Target, a bacterial plasmid stabilization protein: MRAKPVIPTRLARQDVEDEVTHYLVDEGSEQAALGFIAEIEQAYERLSKHPNIGSPRYAYELGIPDLRSWPLDRYPHLIFYIERDAHVEVWRVLNGKRDIPAWLESNDDETH

Starting nanobody, numbered sequentially along the chain: QLQLVESGGGLVQAGGSMRLSCAASGTFLYPVYGWHRQAPGKQRELVARIFAKITKYDDSVKGRFTISRDNTKNTVYLQMNSLKVEDTAVYYCAASDSIRDILVDGDFDYWGQGTQVTVSS

Modelled complex:
């Protein structure tokens, strides 16, 4: 199976950077920040090779066709993504314990 | 892979200002960028580094130099104010794909070719 490059949107890149900053600054935990980015990179590699493994749960609830989500292992975050013809487009990386539907309803910039 | 190209160096009088630019081409998802400098006969030293909104500076440049990043252009800047003769050096842009390099001084993996900054008295 041919791997597709993972390309995060600007908002998805910002999501990851904000969480790393949170772990480093707000929690003062270098180990949590390093672990988080390592899990993100490992998840991107898996999705690059197997983009169909994510859950379509939020696609139907929020009316966004082809949206899938993939959970991190040791962190509560979900990677939200869509498989495109030539790449995997990561839309957001969100803490799953927060109100995900409110985020999706409030976001007008789906194509950034 | 990642390519880094510095620009903006040159000759400047002491007390003056100069801005260096580093254009990055290629794909790092979550890079740490740094500026280093090497004066003649001295070892290369870290000047500043940036990850997202987190910046760190060598004590010799704090308050005078500012590292910044343009999120839309894949470009890193070093604004140098109140320049001194001892700031004379070749300045290098560097990048790493490990956030550990914002935490401690480490060897960056990718380097530009350098740009000369000469501060005259």
């Amino acid at each position: 199976m041919r791997a597709k490059p993972v390309i995060p949107t600007r908002l998805a890149r910002q999501d990851v950077e904000d969480e790393v900053t949170h772990y480093l600054v707000d929690e003062g935990s270098e180990q949590a920040a390093l672990g988080f980015i390592a899990e993100i990179e490992q998840a991107y590699e898996r999705l690059s090779k197997h983009p169909n493994i994510g859950s379509p749960r939020y696609a139907y609830e929020l009316g966004i066709p082809d949206l899938r989500s993939w959970p991190l292992d040791r962190y509560p975050h979900l990677i939200f993504y869509i498989e495109r013809d030539a790449h995997v487009e990561v839309w957001r990386v969100l803490n799953g314990k927060r109100d995900i539907p409110a985020w999706l309803e409030s976001n007008d910039d789906e194509t950034h | 892979q990642l390519q880094l190209v510095e620009s903006g160096g040159g000759l400047v009088q002491a007390g003056g200002s100069m801005r260096l630019s580093c254009a990055a081409s290629g794909t790092f998802l979550y890079p740490v960028y740094g500026w280093h400098r090497q004066a003649p006969g001295k070892q290369r030293e870290l000047v500043a580094r940036i990850f997202a909104k987190i910046t760190k500076y060598d004590d010799s440049v704090k308050g005078r130099f500012t590292i910044s990043r343009d999120n839309t252009k894949n470009t890193v800047y070093l604004q140098m104010n109140s320049l001194k003769v001892e700031d004379t050096a070749v300045y290098y842009c560097a990048a790493s794909d490990s956030i550990r390099d914002i935490l401690v001084d480490g060897d960056f993996d990718y380097w530009g070719q350098g740009t000369q900054v000469t501060v005259s008295s």

All structures and effects on binding described here were computed, not measured.

## Mutant 1: A52V

Ala52, in CDR2 of the starting template, rested against target Glu17. Changing it to valine was predicted to impair binding. The mutant could not be placed reliably on the target, but a branched side chain may have been too bulky beside Glu17.

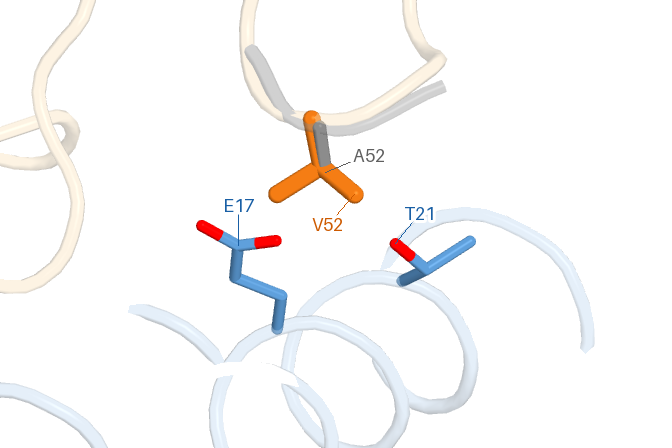
A52V laid onto the template's pose, with the old side chain gray, the new one orange, and target Glu17 and Thr21 blue. Throughout, dashed lines are the polar contacts of just the one model drawn; some don't hold up in repeat predictions, and the text doesn't count them.

## Mutant 2: L29I, Y30F, F51L, D97G

In CDR1, Leu29 touched target Pro8 and Tyr44, while Tyr30 lay against target Arg13, Val16, Ile37 and Tyr44, hydrogen-bonding to the last. CDR2's Phe51 met target Val20, and CDR3's Asp97 grazed target Glu41. The mutant scored below the template, with no dependable pose. Phenylalanine lacks the hydroxyl of Tyr30, one possible cause among several.

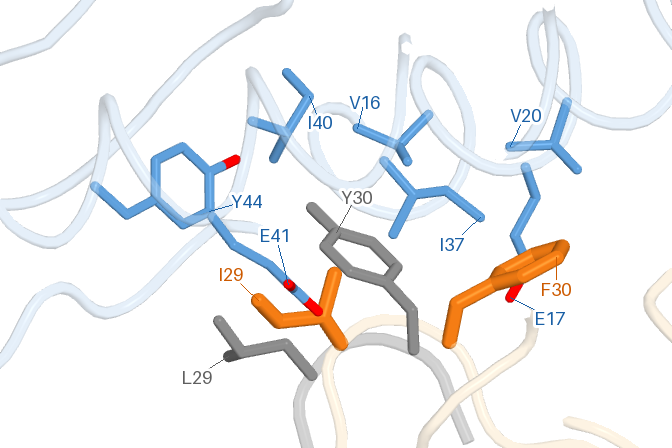
Y30F and L29I, with target Val16, Ile37 and Tyr44.

## Mutant 3: L29V, R100Y, L103N

Binder Leu29 sat on target Pro8 and Tyr44. In CDR3, Arg100 touched target Leu34, and Leu103 touched target Leu24 and Glu30. Together the changes were predicted to weaken binding greatly. The new contacts were uncertain, though shortening one leucine and making another polar may have cost nonpolar packing.

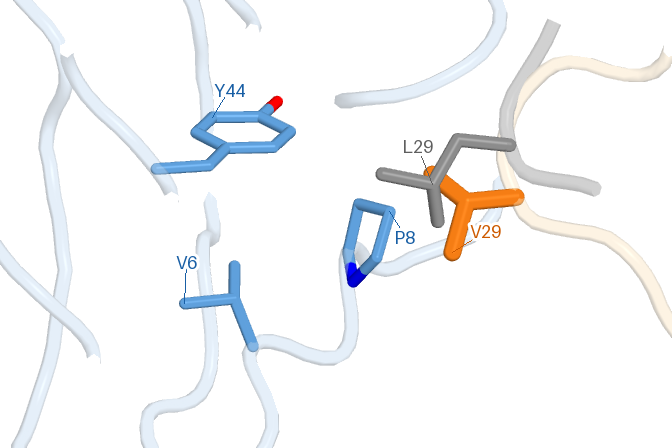
L29V, with target Val6, Pro8 and Tyr44.

## Mutant 4: I54N, I99L, R100G

CDR2's Ile54 contacted target Thr21 and Leu24. CDR3's Ile99 covered target Ala33, Leu34 and Ile37, and its neighbor Arg100 also reached Leu34. This set was predicted to be highly deleterious. No trustworthy complex emerged; asparagine and glycine plausibly left the target's leucines poorly covered.

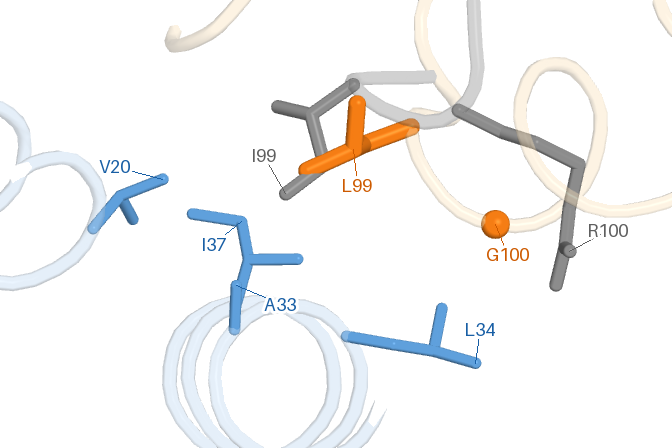
I99L and R100G, with target Ala33, Leu34 and Ile37.

## Mutant 5: Y30F, I54Y, I99T, L103I

Binder Tyr30 supplied the hydrogen bond to target Tyr44, binder Ile54 and Leu103 shared target Leu24, and binder Ile99 met target Ala33, Leu34 and Ile37. The mutant scored far below the template, still the starting design. Its placement was unresolved, and the missing hydroxyl, a bulky ring at 54 or a polar residue at 99 could each have contributed.

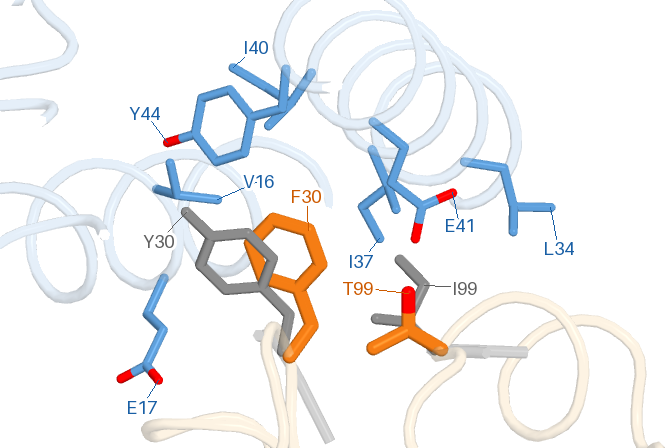
Y30F and I99T, with target Val16, Leu34, Ile37 and Tyr44.

## Mutant 6: L103I

CDR3's Leu103 lay against target Leu24 and Glu30. Alone, the change to isoleucine was predicted to improve binding, and this mutant became the template. Ile103 kept those partners and added target Leu34, while binder Ile54 gained target Val25. Branching nearer the backbone apparently suited this helical surface, suggesting that mutant 5 suffered from its other changes or their combination.

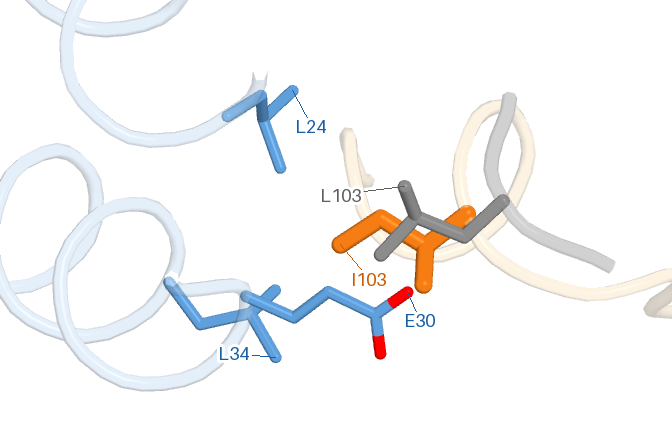
L103I, with target Leu24, Glu30 and Leu34.

## Mutant 7: A52S

Binder Ala52 touched target Glu17. Serine there was predicted to be neutral, and the template kept alanine. Ser52 preserved the contact and added a hydrogen bond to Glu17, perhaps only repaying the cost of taking both polar groups away from water.

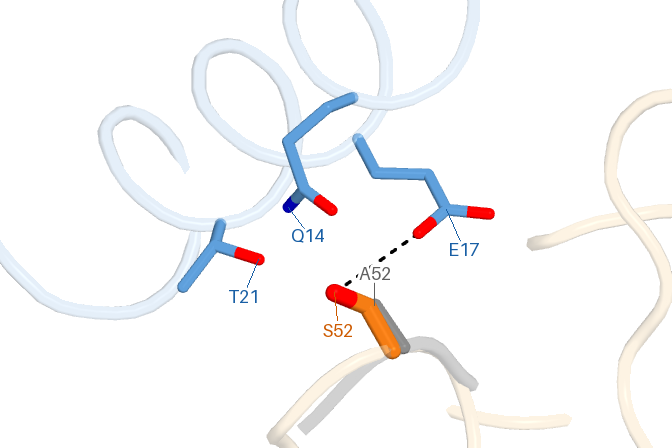
A52S, with target Gln14, Glu17 and Thr21.

## Mutant 8: Y30H, F51Y, I103R

Binder Tyr30 spanned target Arg13, Val16, Ile37 and Tyr44; binder Phe51 met target Val20; and binder Ile103 met target Leu24, Glu30 and Leu34. The combination was predicted to impair binding severely. It yielded no reliable pose. Every replacement was more polar, which probably suited the largely nonpolar partners poorly.

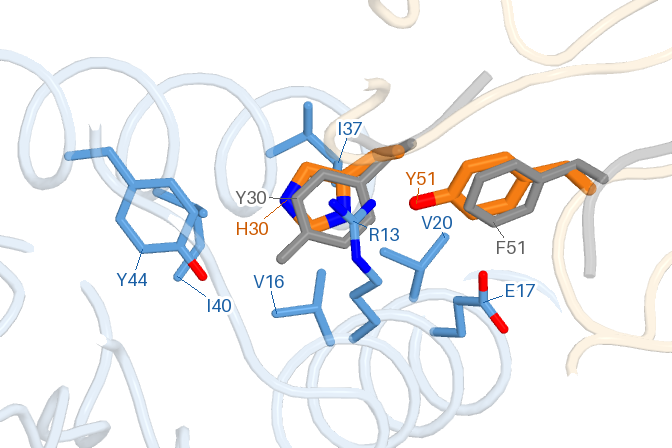
Y30H and F51Y, with target Arg13, Val16, Val20, Ile37 and Tyr44.

## Mutant 9: A52S, K53R, I54V, V104R

In CDR2, Ala52 touched target Glu17, and Ile54 touched target Thr21, Leu24 and Val25. Binder Lys53 and Val104 had no consistent partners. The changes were predicted to be beneficial together, and all entered the template.

Arg53 formed a salt bridge with target Asp18, Ser52 stayed against Glu17, Val54 retained only Thr21, and Arg104 in CDR3 made no lasting contact. The salt bridge was a plausible source of the gain, since arginine reaches farther than lysine and pairs well with carboxylates, but K53R was never tested alone.

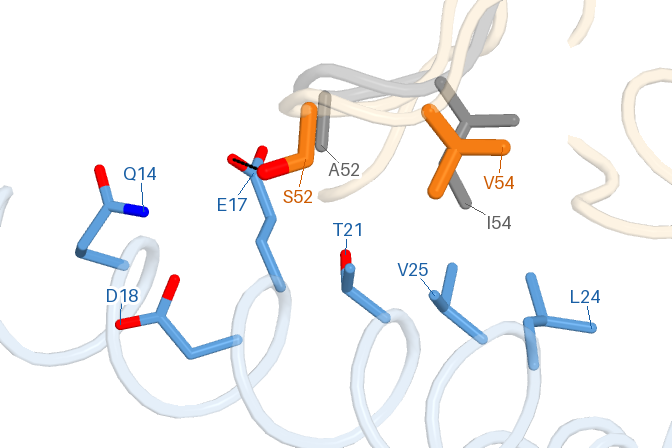
I54V and A52S, with target Glu17, Asp18, Thr21, Leu24 and Val25.

## Mutant 10: V54L

Binder Val54 touched only target Thr21. With leucine there, the design scored below the template, so valine stayed. Leu54 reached target Leu24 and Val25 as well as Thr21; these broader contacts did not explain the decline.

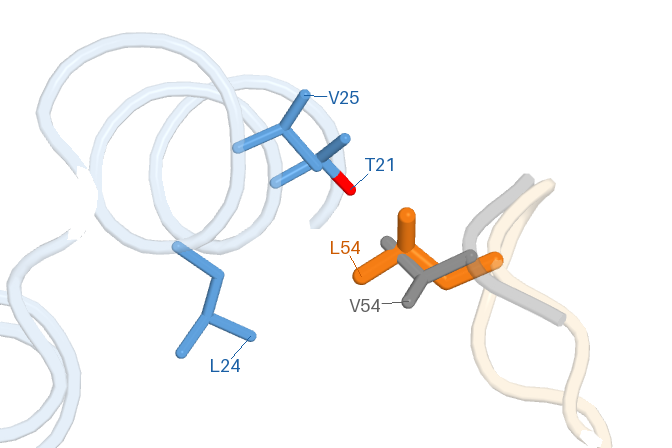
V54L, with target Thr21, Leu24 and Val25.

## Mutant 11: I99L, R100K, I102V

Within CDR3, Ile99 covered target Ala33, Leu34 and Ile37, Arg100 leaned on Leu34, and Ile102 brushed target Leu24. These changes were predicted to strengthen binding and were carried forward.

Leu99 and Lys100 touched only Leu34, and Val102 had no regular partner. Binder Phe51 gained target Ile37, and binder Val54 gained target Leu24. Meanwhile binder Ile103 lost Leu24, and framework Arg69 lost a salt bridge to target Glu17. The loops may have settled into a better overall fit, though no single change could be credited.

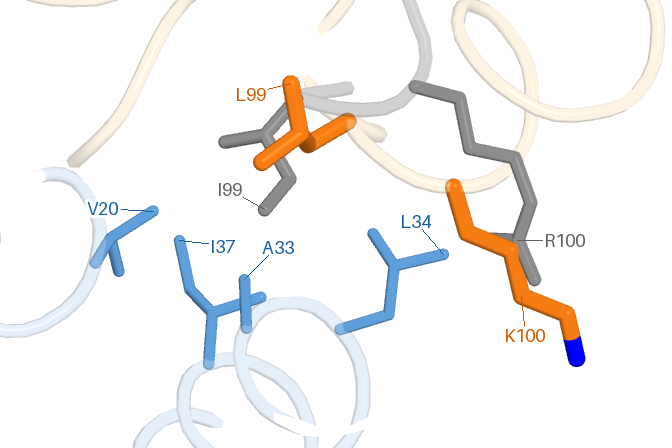
I99L and R100K, with target Val20, Ala33, Leu34 and Ile37.

## Mutant 12: F28A, F51Y, S52Y

CDR1's Phe28 skimmed target Arg13. In CDR2, Phe51 rested on target Val20 and Ile37, and Ser52 now hydrogen-bonded to target Glu17. The set was predicted to be very harmful, and its pose was uncertain. Crowding by tyrosine at 52 would agree with mutant 1, although a hydroxyl at 51 facing nonpolar residues could also have mattered.

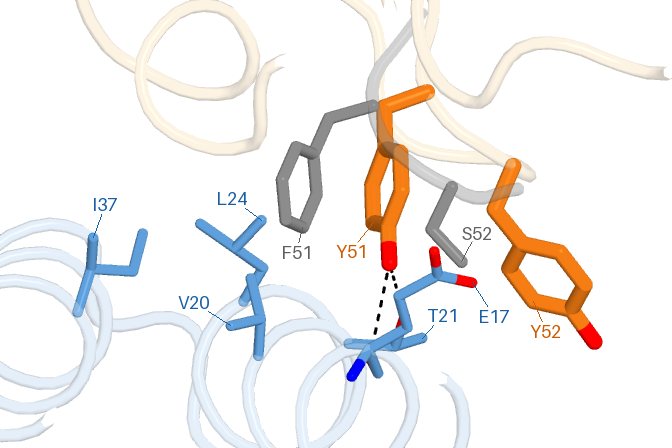
F51Y and S52Y, with target Glu17, Val20 and Ile37.

## Mutant 13: L29W, L99M, I103H

Binder Leu29 contacted target Pro8 and Tyr44. Binder Leu99 and Ile103 shared target Leu34, with Ile103 also on target Glu30. This mutant scored far below the template and found no convincing placement. Tryptophan may have been too large, or histidine a poor substitute for an aliphatic side chain.

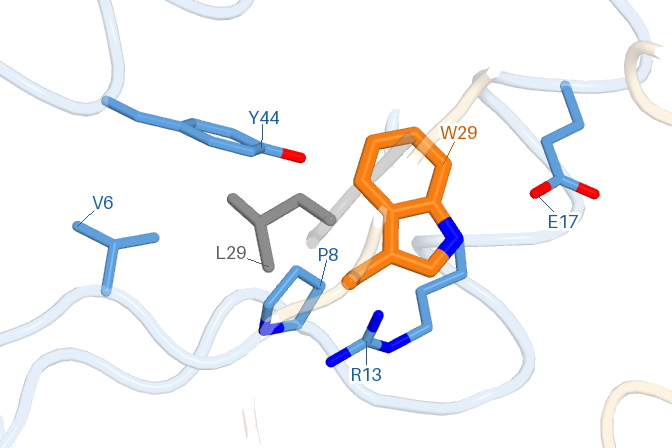
L29W laid onto the template's pose, with target Pro8, Arg13 and Tyr44.

## Mutant 14: Y30L, R53L, K100F, R104S

Binder Tyr30 hydrogen-bonded to target Tyr44 within a patch that now included target Glu17, and binder Arg53 paired with target Asp18. Binder Lys100 and, by now, Arg104 lay against target Leu34. Replacing all four was predicted to weaken binding sharply. New contacts could not be assigned, but leucines could supply neither the hydrogen bond nor the salt bridge, a likely part of the cost.

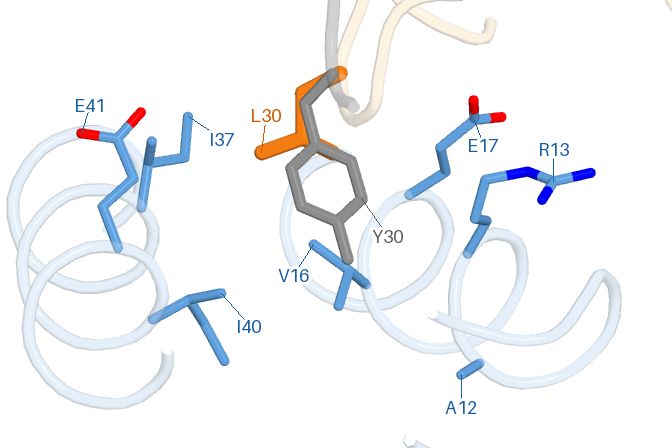
Y30L, with target Arg13, Val16, Glu17 and Ile37.

## Mutant 15: L29R, Y30R, S52A, R53G

Binder Leu29 and Tyr30 both met target Tyr44, while binder Ser52 and Arg53 bonded to target Glu17 and Asp18, respectively. The changes were predicted to be strongly deleterious, leaving no clear pose. Arginines on a largely nonpolar patch near target Arg13, and removal of the salt bridge, seemed likelier causes than S52A, since alanine and serine had scored alike earlier.

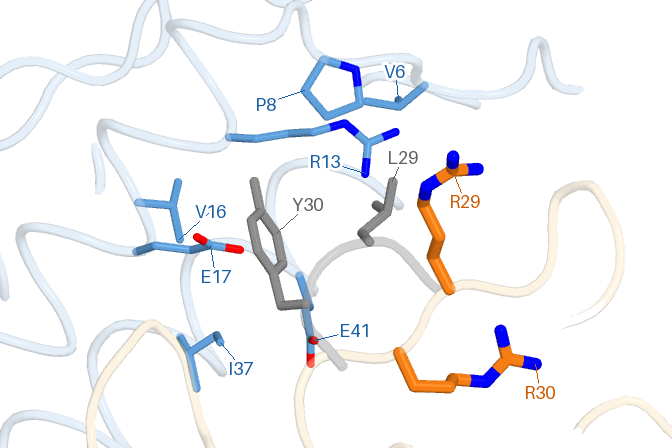
Y30R and L29R laid onto the template's pose, with target Pro8, Arg13, Val16 and Ile37.

## Mutant 16: S98N

Ser98 in CDR3 had no persistent contact with the target. Asparagine there was predicted to impair binding greatly. Asn98 just reached target Glu41, and the nanobody shifted. In CDR3, Leu99 gained target Ile37, and Ile103 gained target Leu24 and Ala33. In CDR1, Leu29 lost target Tyr44, and Tyr30 lost target Glu17 and Ile37. The extra CDR3 packing apparently could not make up for disturbing CDR1.

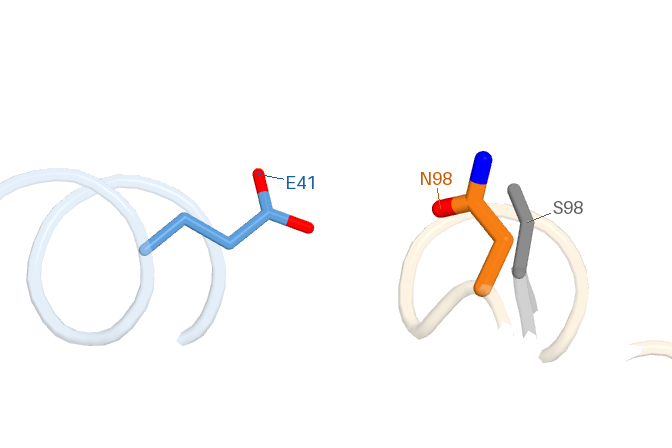
S98N, with the old binder laid onto the new pose beside target Glu41.

## Mutant 17: D101R

CDR3's Asp101 also lacked a regular target partner. The charge reversal scored far below the template. Arg101 found no steady partner either, and binder Phe51 lost target Ile37. That hardly explained so large a drop; altered loop shape or electrostatics may have contributed.

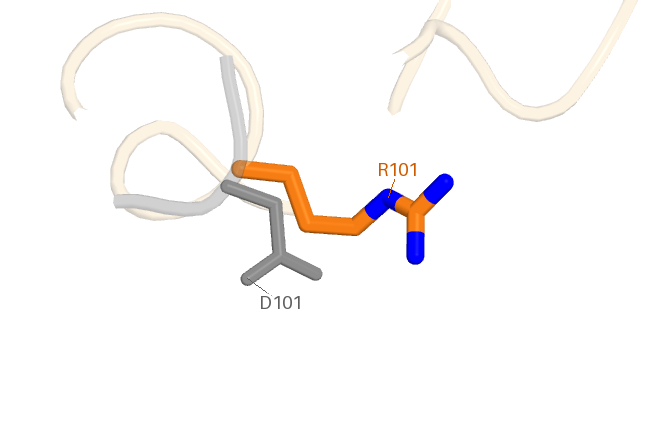
D101R, with no target residue close enough to be drawn.

## Final design

Mutant 11 was the best overall and scored far above the starting nanobody. It carried A52S, K53R, I54V, I99L, R100K, I102V, L103I and V104R.

Final sequence: QLQLVESGGGLVQAGGSMRLSCAASGTFLYPVYGWHRQAPGKQRELVARIFSRVTKYDDSVKGRFTISRDNTKNTVYLQMNSLKVEDTAVYYCAASDSLKDVIRDGDFDYWGQGTQVTVSS

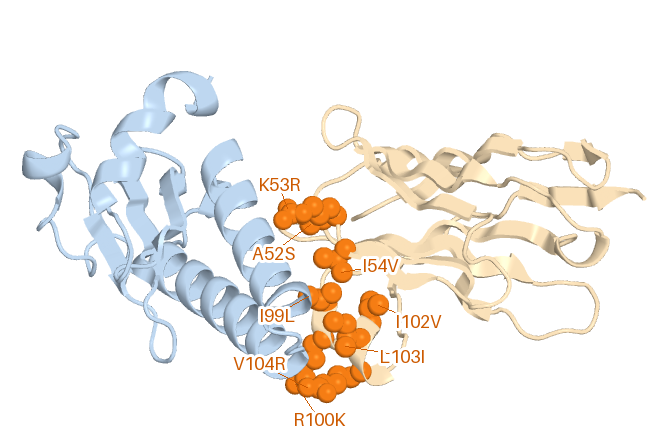
The final complex, with the target pale blue, the binder pale orange, and side chains that differ from the start as orange spheres.

## What the predictions favored

The predictions favored nonpolar packing along the target's helices, supported by polar bonds. In CDR1, that meant Leu29 on target Pro8 and Tyr44, and Tyr30 across target Arg13, Val16, Glu17 and Ile37, with a hydrogen bond to Tyr44. Every mutant replacing either scored lower, though always with other changes present.

In CDR2, they favored a nonpolar ring at 51 on target Val20 and Ile37, a small alanine or serine at 52 beside target Glu17, and arginine at 53 opposite target Asp18. At 54, valine was preferred to leucine and touched target Thr21, Leu24 and Val25 in the final model.

In CDR3, aliphatic Leu99 and Ile103 and the long side chains of Lys100 and Arg104 gathered around target Leu34, with only isoleucine at 103 supported by an isolated change.

The predictions argued against bulk at 52, asparagine at 98 and arginine at 101, even though the last two positions had no steady contact in the template. Less directly, they discouraged polar or charged replacements at binder positions 29, 51 and 103, which faced mostly nonpolar target residues.